The starting design, an 86-residue helical minibinder, had no reliably predicted way of sitting on its target, the (R)-mandelonitrile lyase from Succinatimonas. All the structures and outcomes described here were computed, and none was measured.

Target sequence: MKKILSLLAAFTVSFAATAADTAVQTITYNGEHQVSYANNNNFTGTAIVTALFDATKETRSYGAIVTFEPGAHTAWHSHTLGQKLIVTDGVGYTQYENGQVEIIKAGDVVVCPPGIKHWHGAALNSPMTHIAIGEKDERPSAVWYEKISEQEYADLINGANKQK

Starting design: SSPLARLLYRSLRRNYRTFEARARRAPDDEDLQERFRRYAAAAERLIAMGEEEFERIRDDGPPDSEERQEFEADMQEANDAYDQFV

Co-folded model of the target and the binder:
Amino acid sequence: MKKILSLLAAFTVSFAATAADTAVQTITYNGEHQVSYANNNNFTGTAIVTALFDATKETRSYGAIVTFEPGAHTAWHSHTLGQKLIVTDGVGYTQYENGQVEIIKAGDVVVCPPGIKHWHGAALNSPMTHIAIGEKDERPSAVWYEKISEQEYADLINGANKQK
Amino acid sequence: SSPLARLLYRSLRRNYRTFEARARRAPDDEDLQERFRRYAAAAERLIAMGEEEFERIRDDGPPDSEERQEFEADMQEANDAYDQFV
């Protein structure tokens, strides 16, 4: 009886100590994020990218906040492992290669499957902010195609508004 | 005076230090030196105005004003030069 209880107690202490020494939670506080302008090769207008987290050895997801100024938008692009967009503020627009232009607002979520081309951006006269979440492996996480001109974008947005 | 403008300014200063340090470690890399020179020209103007002025121009400057457009051009040049570096 006593020998079995002693072995269980020693075993418990060993596991707790090992777990505490090997991994830690990290926090990036507001005010410490890396912030940059989106790449002009892949965006039209001004968009700002706030880095949230990146892939590690253990996890492949990454996240950023993207803030689009009025009229700003991405080129056509795809994500090798897909992309999720969570709209947090403003009015945006998106289209995938086989669909119509859709209006997206705060609280809306876009799930773009792996390899599917899409674009996204703000309304012509108001900004939009979304979280972008993707996954990385050894391949490029994104593949970029043609840009959408300011005029073509205006036509897409105006066309979508007329269908409402 | 938004949190975003302050984050942009501080990120720009941090990037300047990072890029400058790499340029110092590779004085014979002519391509890197040219890229840093382009970056520094734009980034130094933005940093020199100070955090308050940077925030005022970004947050309160009319988008079509010459002041705001020059600011945006410098931000894009610095960002483009830094992105290709890292």

Each trial changed the best design up to that point, called the parent sequence, and was compared with it.

Trial 1 introduced F71I in the binder's helix 4, and the modelled interface deteriorated. An aromatic ring gave way to a smaller, branched side chain, but neither version docked convincingly, so no contact could account for the difference.

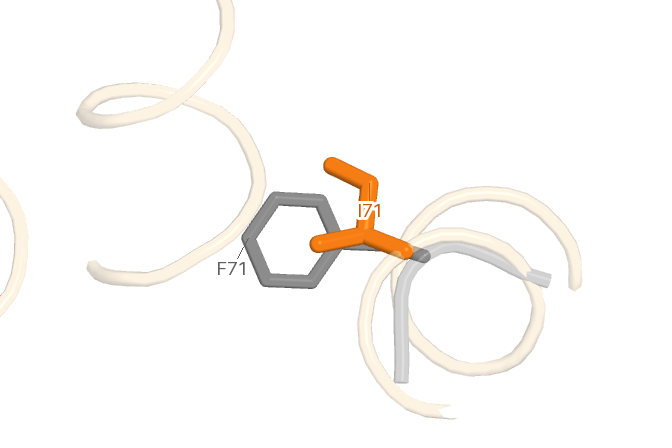
F71I, with the old binder overlaid on the new pose, the old side chain gray and the new one orange; target residues, blue in these close-ups, are too distant to appear. The close-ups each come from a single predicted structure, whose polar contacts are dashed; a bond that most other predictions lack is treated as absent in the text.

With L4F, in helix 1, trial 2 gave a design expected to be a weaker binder. The position stayed hydrophobic and grew bulkier, while the binder's placement remained too uncertain to interpret.

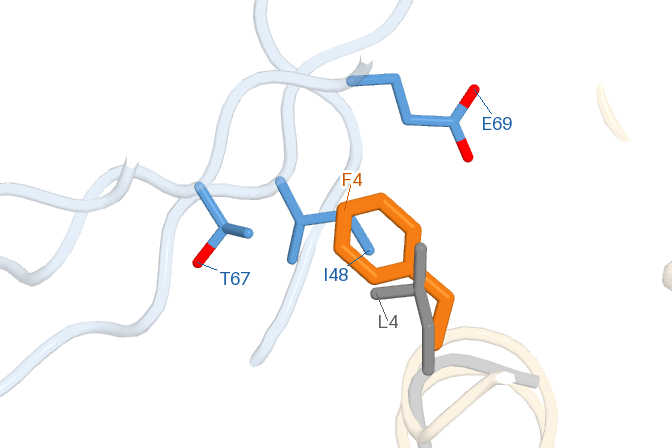
L4F with target I48, T67 and E69, the old binder overlaid on the new pose.

Trial 3 tried F71Y, and the modelled interface deteriorated. Keeping the ring and adding a hydroxyl produced no settled pose either. Phenylalanine had fared better than both replacements, for reasons the models left open.

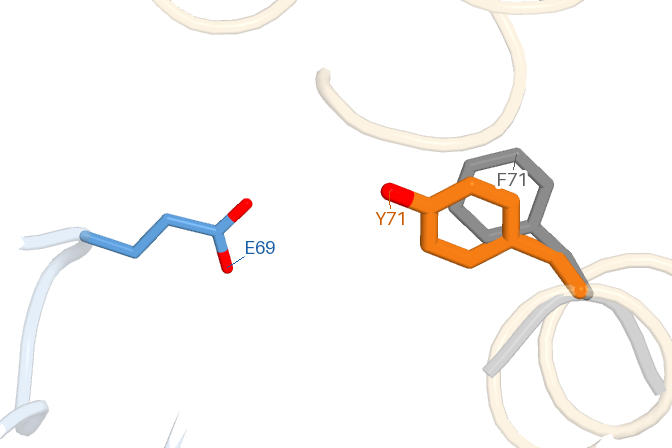
F71Y near target E69, the old binder overlaid on the new pose.

S11T, in helix 1, left the modelled interface essentially unchanged in trial 4. Threonine retained the hydroxyl and added a methyl group, but the binder still lacked a definite site, and serine was kept.

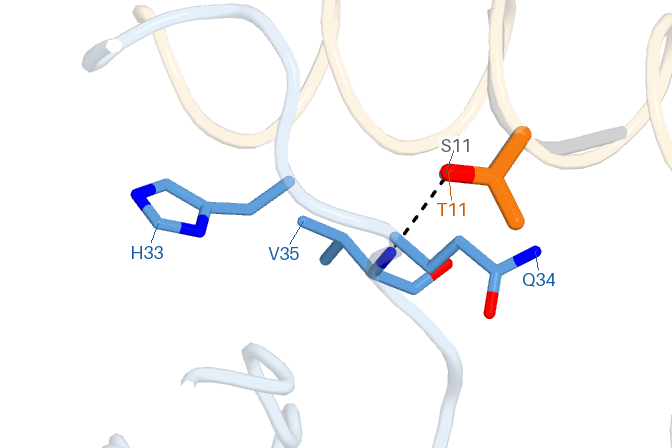
S11T with target H33, Q34 and V35, the old binder overlaid on the new pose.

In trial 5, L7A in helix 1 improved the modelled interface. The binder now took up a credible pose, with A7 resting against target G31, in a loop, and V35, in a strand. A lone methyl group plausibly let the helix approach a surface from which leucine had held it away, although there was no trustworthy earlier pose for comparison. This design became the parent sequence.

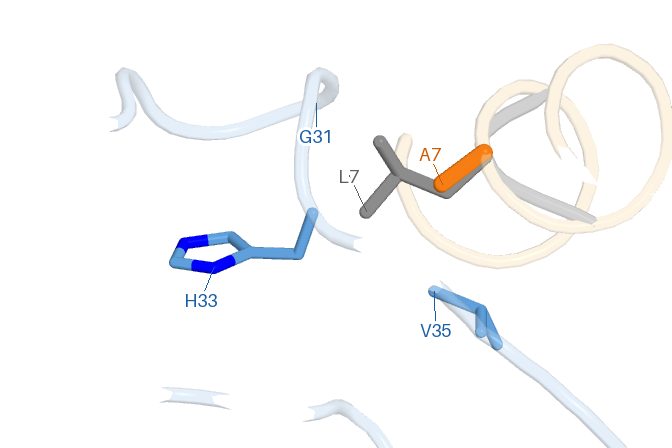
L7A with target G31, H33 and V35, the old binder overlaid on the new pose.

Trial 6 placed D83W near the end of helix 4, and the modelled interface held about level. Aspartate had hydrogen-bonded to target N39. Tryptophan instead lay against the target's L8, A9 and N39 and hydrogen-bonded to the backbone of its Y37. The pose shifted, and binder Q76, N79 and D80 picked up hydrogen bonds to target T46, the A38 backbone and N40, respectively. These extra contacts brought no net gain, and the mutation was dropped.

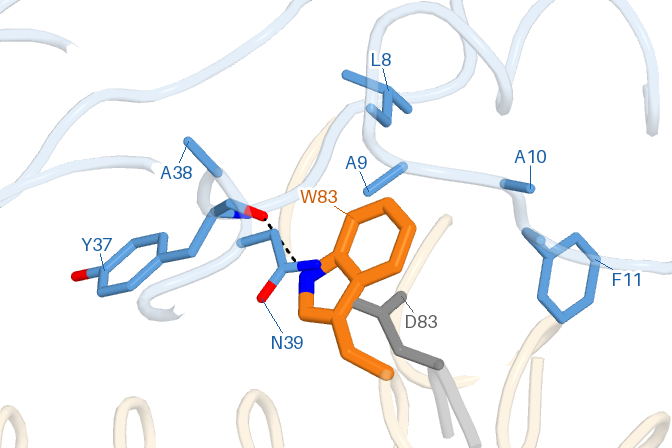
D83W with target residues including L8, A9, Y37 and N39.

The charge reversal R68D, in helix 4, was expected to make a weaker binder in trial 7. Arginine had formed a salt bridge with target E69, whereas aspartate found no lasting partner. The likely cost was the loss of that ion pair, perhaps compounded by bringing one carboxylate near another.

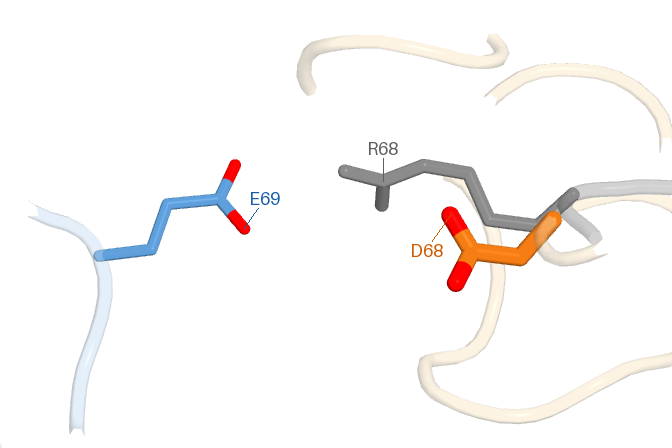
R68D and target E69.

Trial 8 made S11N, and the modelled interface deteriorated. Serine had touched target V35 and hydrogen-bonded to the backbone at both H33 and V35. Asparagine kept the V35 interactions and leaned on Q34, but gave up the H33 bond, while binder L8 lost contact with target S36. A small hydroxyl seemed to fit this close approach to the backbone better than a longer amide, in keeping with the neutral result for threonine in the undocked design.

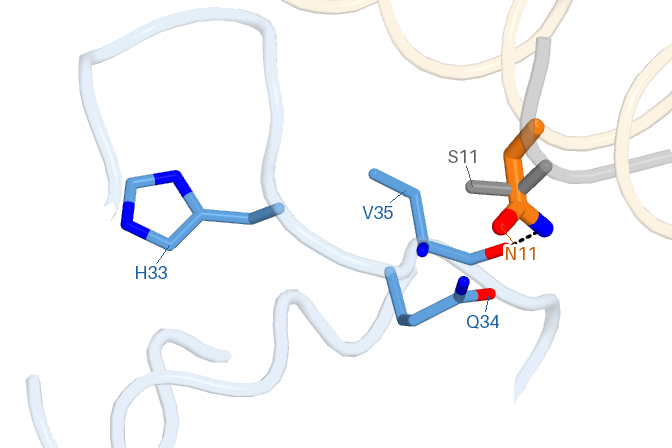
S11N beside target H33, Q34 and V35.

Trial 9 combined L4N/A7F/N79G/D80E, and the result was expected to be a much weaker binder. In helix 1, L4 had nestled among target V35, I48 and T67, with A7 against G31 and V35. In helix 4, N79 had contacted target Y37 and hydrogen-bonded to its backbone, while D80 only grazed N40. The mutant had no dependable pose. A polar group on a largely hydrophobic patch, a ring in a tight space and a helix-loosening glycine were all plausible liabilities, but their effects could not be separated.

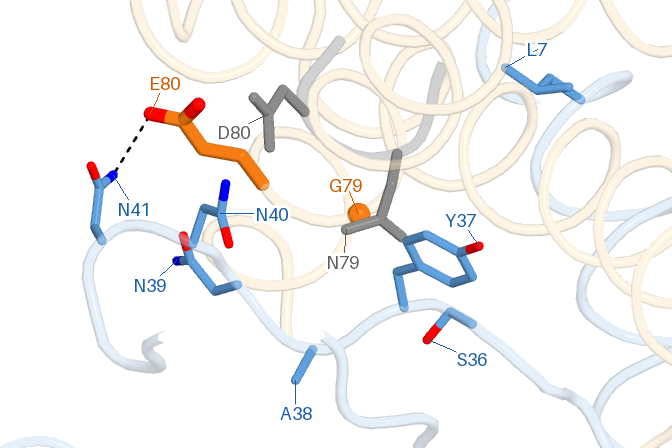
N79G/D80E with target residues including Y37, A38, N39 and N40.

With M75W in trial 10, the modelled interface deteriorated sharply. Methionine, in helix 4, had lain against target Y37, and with tryptophan the binder no longer docked in a defined way. The rigid indole was probably too large for a space that a flexible chain could fill.

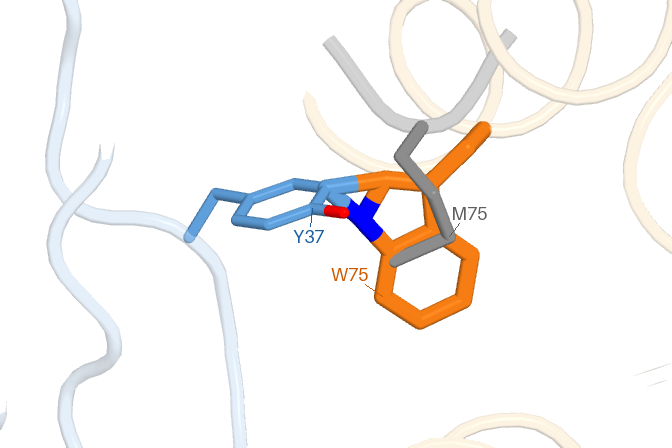
M75W next to target Y37.

Trial 11 tested L8W in helix 1 and yielded a predicted weaker binder. Leucine had spanned the target's strand residues V35, S36, Y37 and I48. Tryptophan kept the first three but lost I48, and the binder adopted a different pose, suggesting that the added bulk could be housed only by reseating the helix.

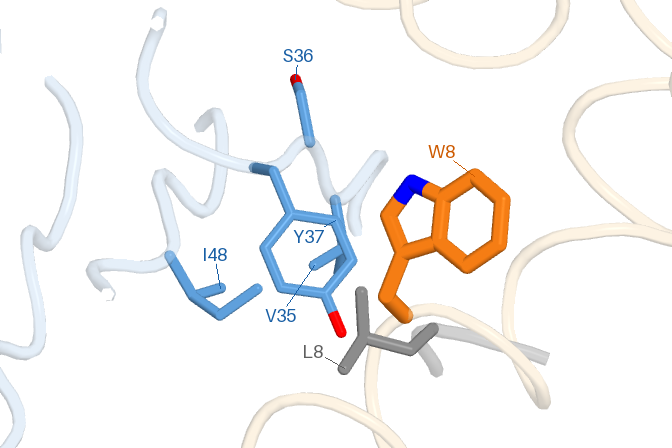
Binder L8W with target V35, S36, Y37 and I48.

M75D, in trial 12, caused the modelled interface to deteriorate severely. The methionine contact with target Y37 disappeared along with any reliable pose. A short, charged side chain would cover an aromatic ring poorly and be costly to bury. Taken with the tryptophan result, this suggested that position 75 needed both nonpolar character and moderate size.

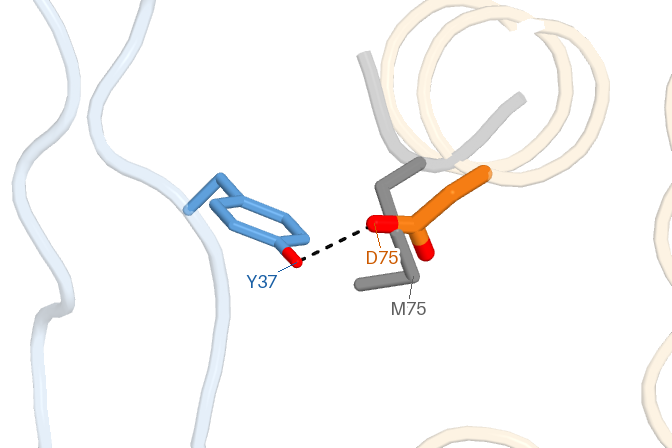
M75D next to target Y37.

Trial 13 made E72D in helix 4, and the modelled interface improved greatly. Like glutamate, aspartate touched target Y37 and hydrogen-bonded to it, so the visible differences lay elsewhere. Binder R58, in helix 3, came to rest on target I48, and binder Q76 gained hydrogen bonds to the backbone of target A38 and N40, although binder N79 no longer lay against Y37. Holding the same partner with one methylene fewer may have seated the neighbouring helices more snugly. The parent sequence now carried L7A/E72D.

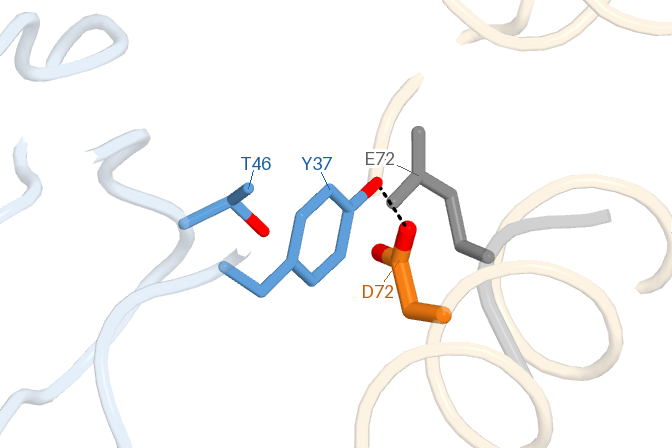
E72D with target Y37 and T46.

In trial 14, A7M/L8Y/N15D/R68K was expected to give a far weaker binder. The pose changed. Methionine at 7 reached target I48, where alanine had only brushed V35, and tyrosine at 8 kept S36 and Y37 but lost leucine's contact with V35. Further along helix 1, aspartate at 15 merely touched target Q34, to which asparagine had hydrogen-bonded. Lysine at 68 skimmed N40 and reproduced neither arginine's salt bridge to E69 nor its hydrogen bond to T46. Enlarging positions 7 and 8 echoed earlier setbacks, but no single mutation could be blamed.

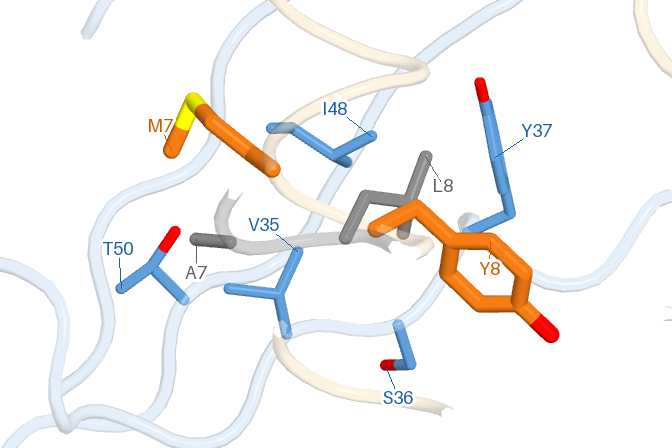
A7M/L8Y with target V35, S36, Y37, I48 and T50.

Trial 15 brought together E20R/L32V/N79S/D83R, and the modelled interface improved. Position 20 in helix 1 and position 32 in helix 2 had no persistent contact with the target before or after. Serine at 79 preserved asparagine's hydrogen bond to the target Y37 backbone and also nestled against that residue. Arginine at 83, replacing an aspartate that by then had no stable partner, hydrogen-bonded to the same backbone and lay along target N39. Binder R14 gained contact with target E32 and a hydrogen bond to its backbone, while binder Q76 lost its bond to the N40 backbone.

The helix 4 mutations offered the most direct explanation, though the two arginines also made the binder less negative, and none of the four was tested alone. All were carried into the parent sequence.

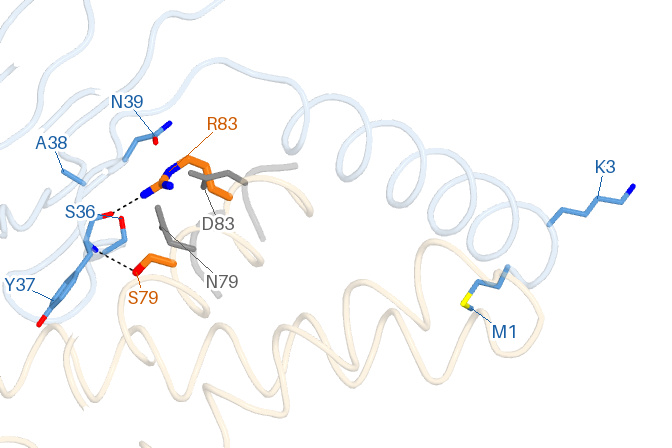
N79S/D83R with target residues including S36, Y37, A38 and N39.

With L4I/R14V/R58Q/S79Y in trial 16, the modelled interface deteriorated drastically. Binder L4 had sat on target I48 and T67, and R14 had hydrogen-bonded to the backbone of E32 and H33. R58 had combined contact with I48 and a salt bridge to E69, while S79 had fitted against Y37 and bonded to its backbone. No credible pose survived. Valine could not supply arginine's hydrogen bonds, glutamine lacked its charge, and tyrosine may have crowded the site at 79, but the share of each mutation remained unknown.

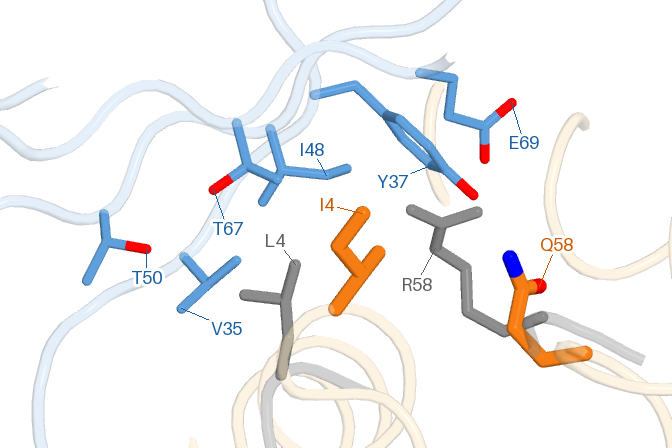
L4I/R58Q with target residues including V35, I48, T67 and E69.

The best design overall came from trial 15 and carried L7A/E20R/L32V/E72D/N79S/D83R. It had a confidently predicted interface and was expected to be a much stronger binder than the starting design.

Final design: SSPLARALYRSLRRNYRTFRARARRAPDDEDVQERFRRYAAAAERLIAMGEEEFERIRDDGPPDSEERQEFDADMQEASDAYRQFV

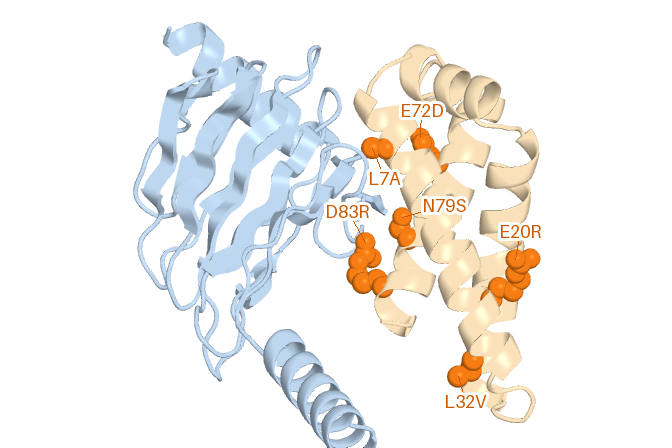
The whole final complex, with the target pale blue, the binder pale orange and the side chains that differ from the start shown as orange spheres.

On this target, the predictions favored a binder that gripped the V35–Y37 strand and its flanking loops with two helices. On helix 1, they favored leucines at 4 and 8, together covering target V35, S36, Y37, I48 and T67, with a small alanine at 7. A compact serine at 11 bonded to target Q34 and the V35 backbone, N15 also engaged Q34, and the long R14 reached the backbone of E32 and H33.

Helix 4 was organised around target Y37. The models preferred a short acidic side chain at 72 to hydrogen-bond to it and a flexible, nonpolar methionine at 75 to lie against it. S79 and R83 bonded to its backbone, and Q76 to that of A38. Arginines at 58 and 68 paired with target E69. Of these positions, 7, 8, 11, 68, 72 and 75 had the support of single mutations in docked designs, while the rest depended on contacts and combined changes.

The predictions argued against bulky side chains at 7, 8 and 75, aspartate at 68 or 75, and asparagine at 11. Overall they favored close fit over size: both single mutations that helped shortened a side chain, and none of the three tryptophans improved the modelled interface.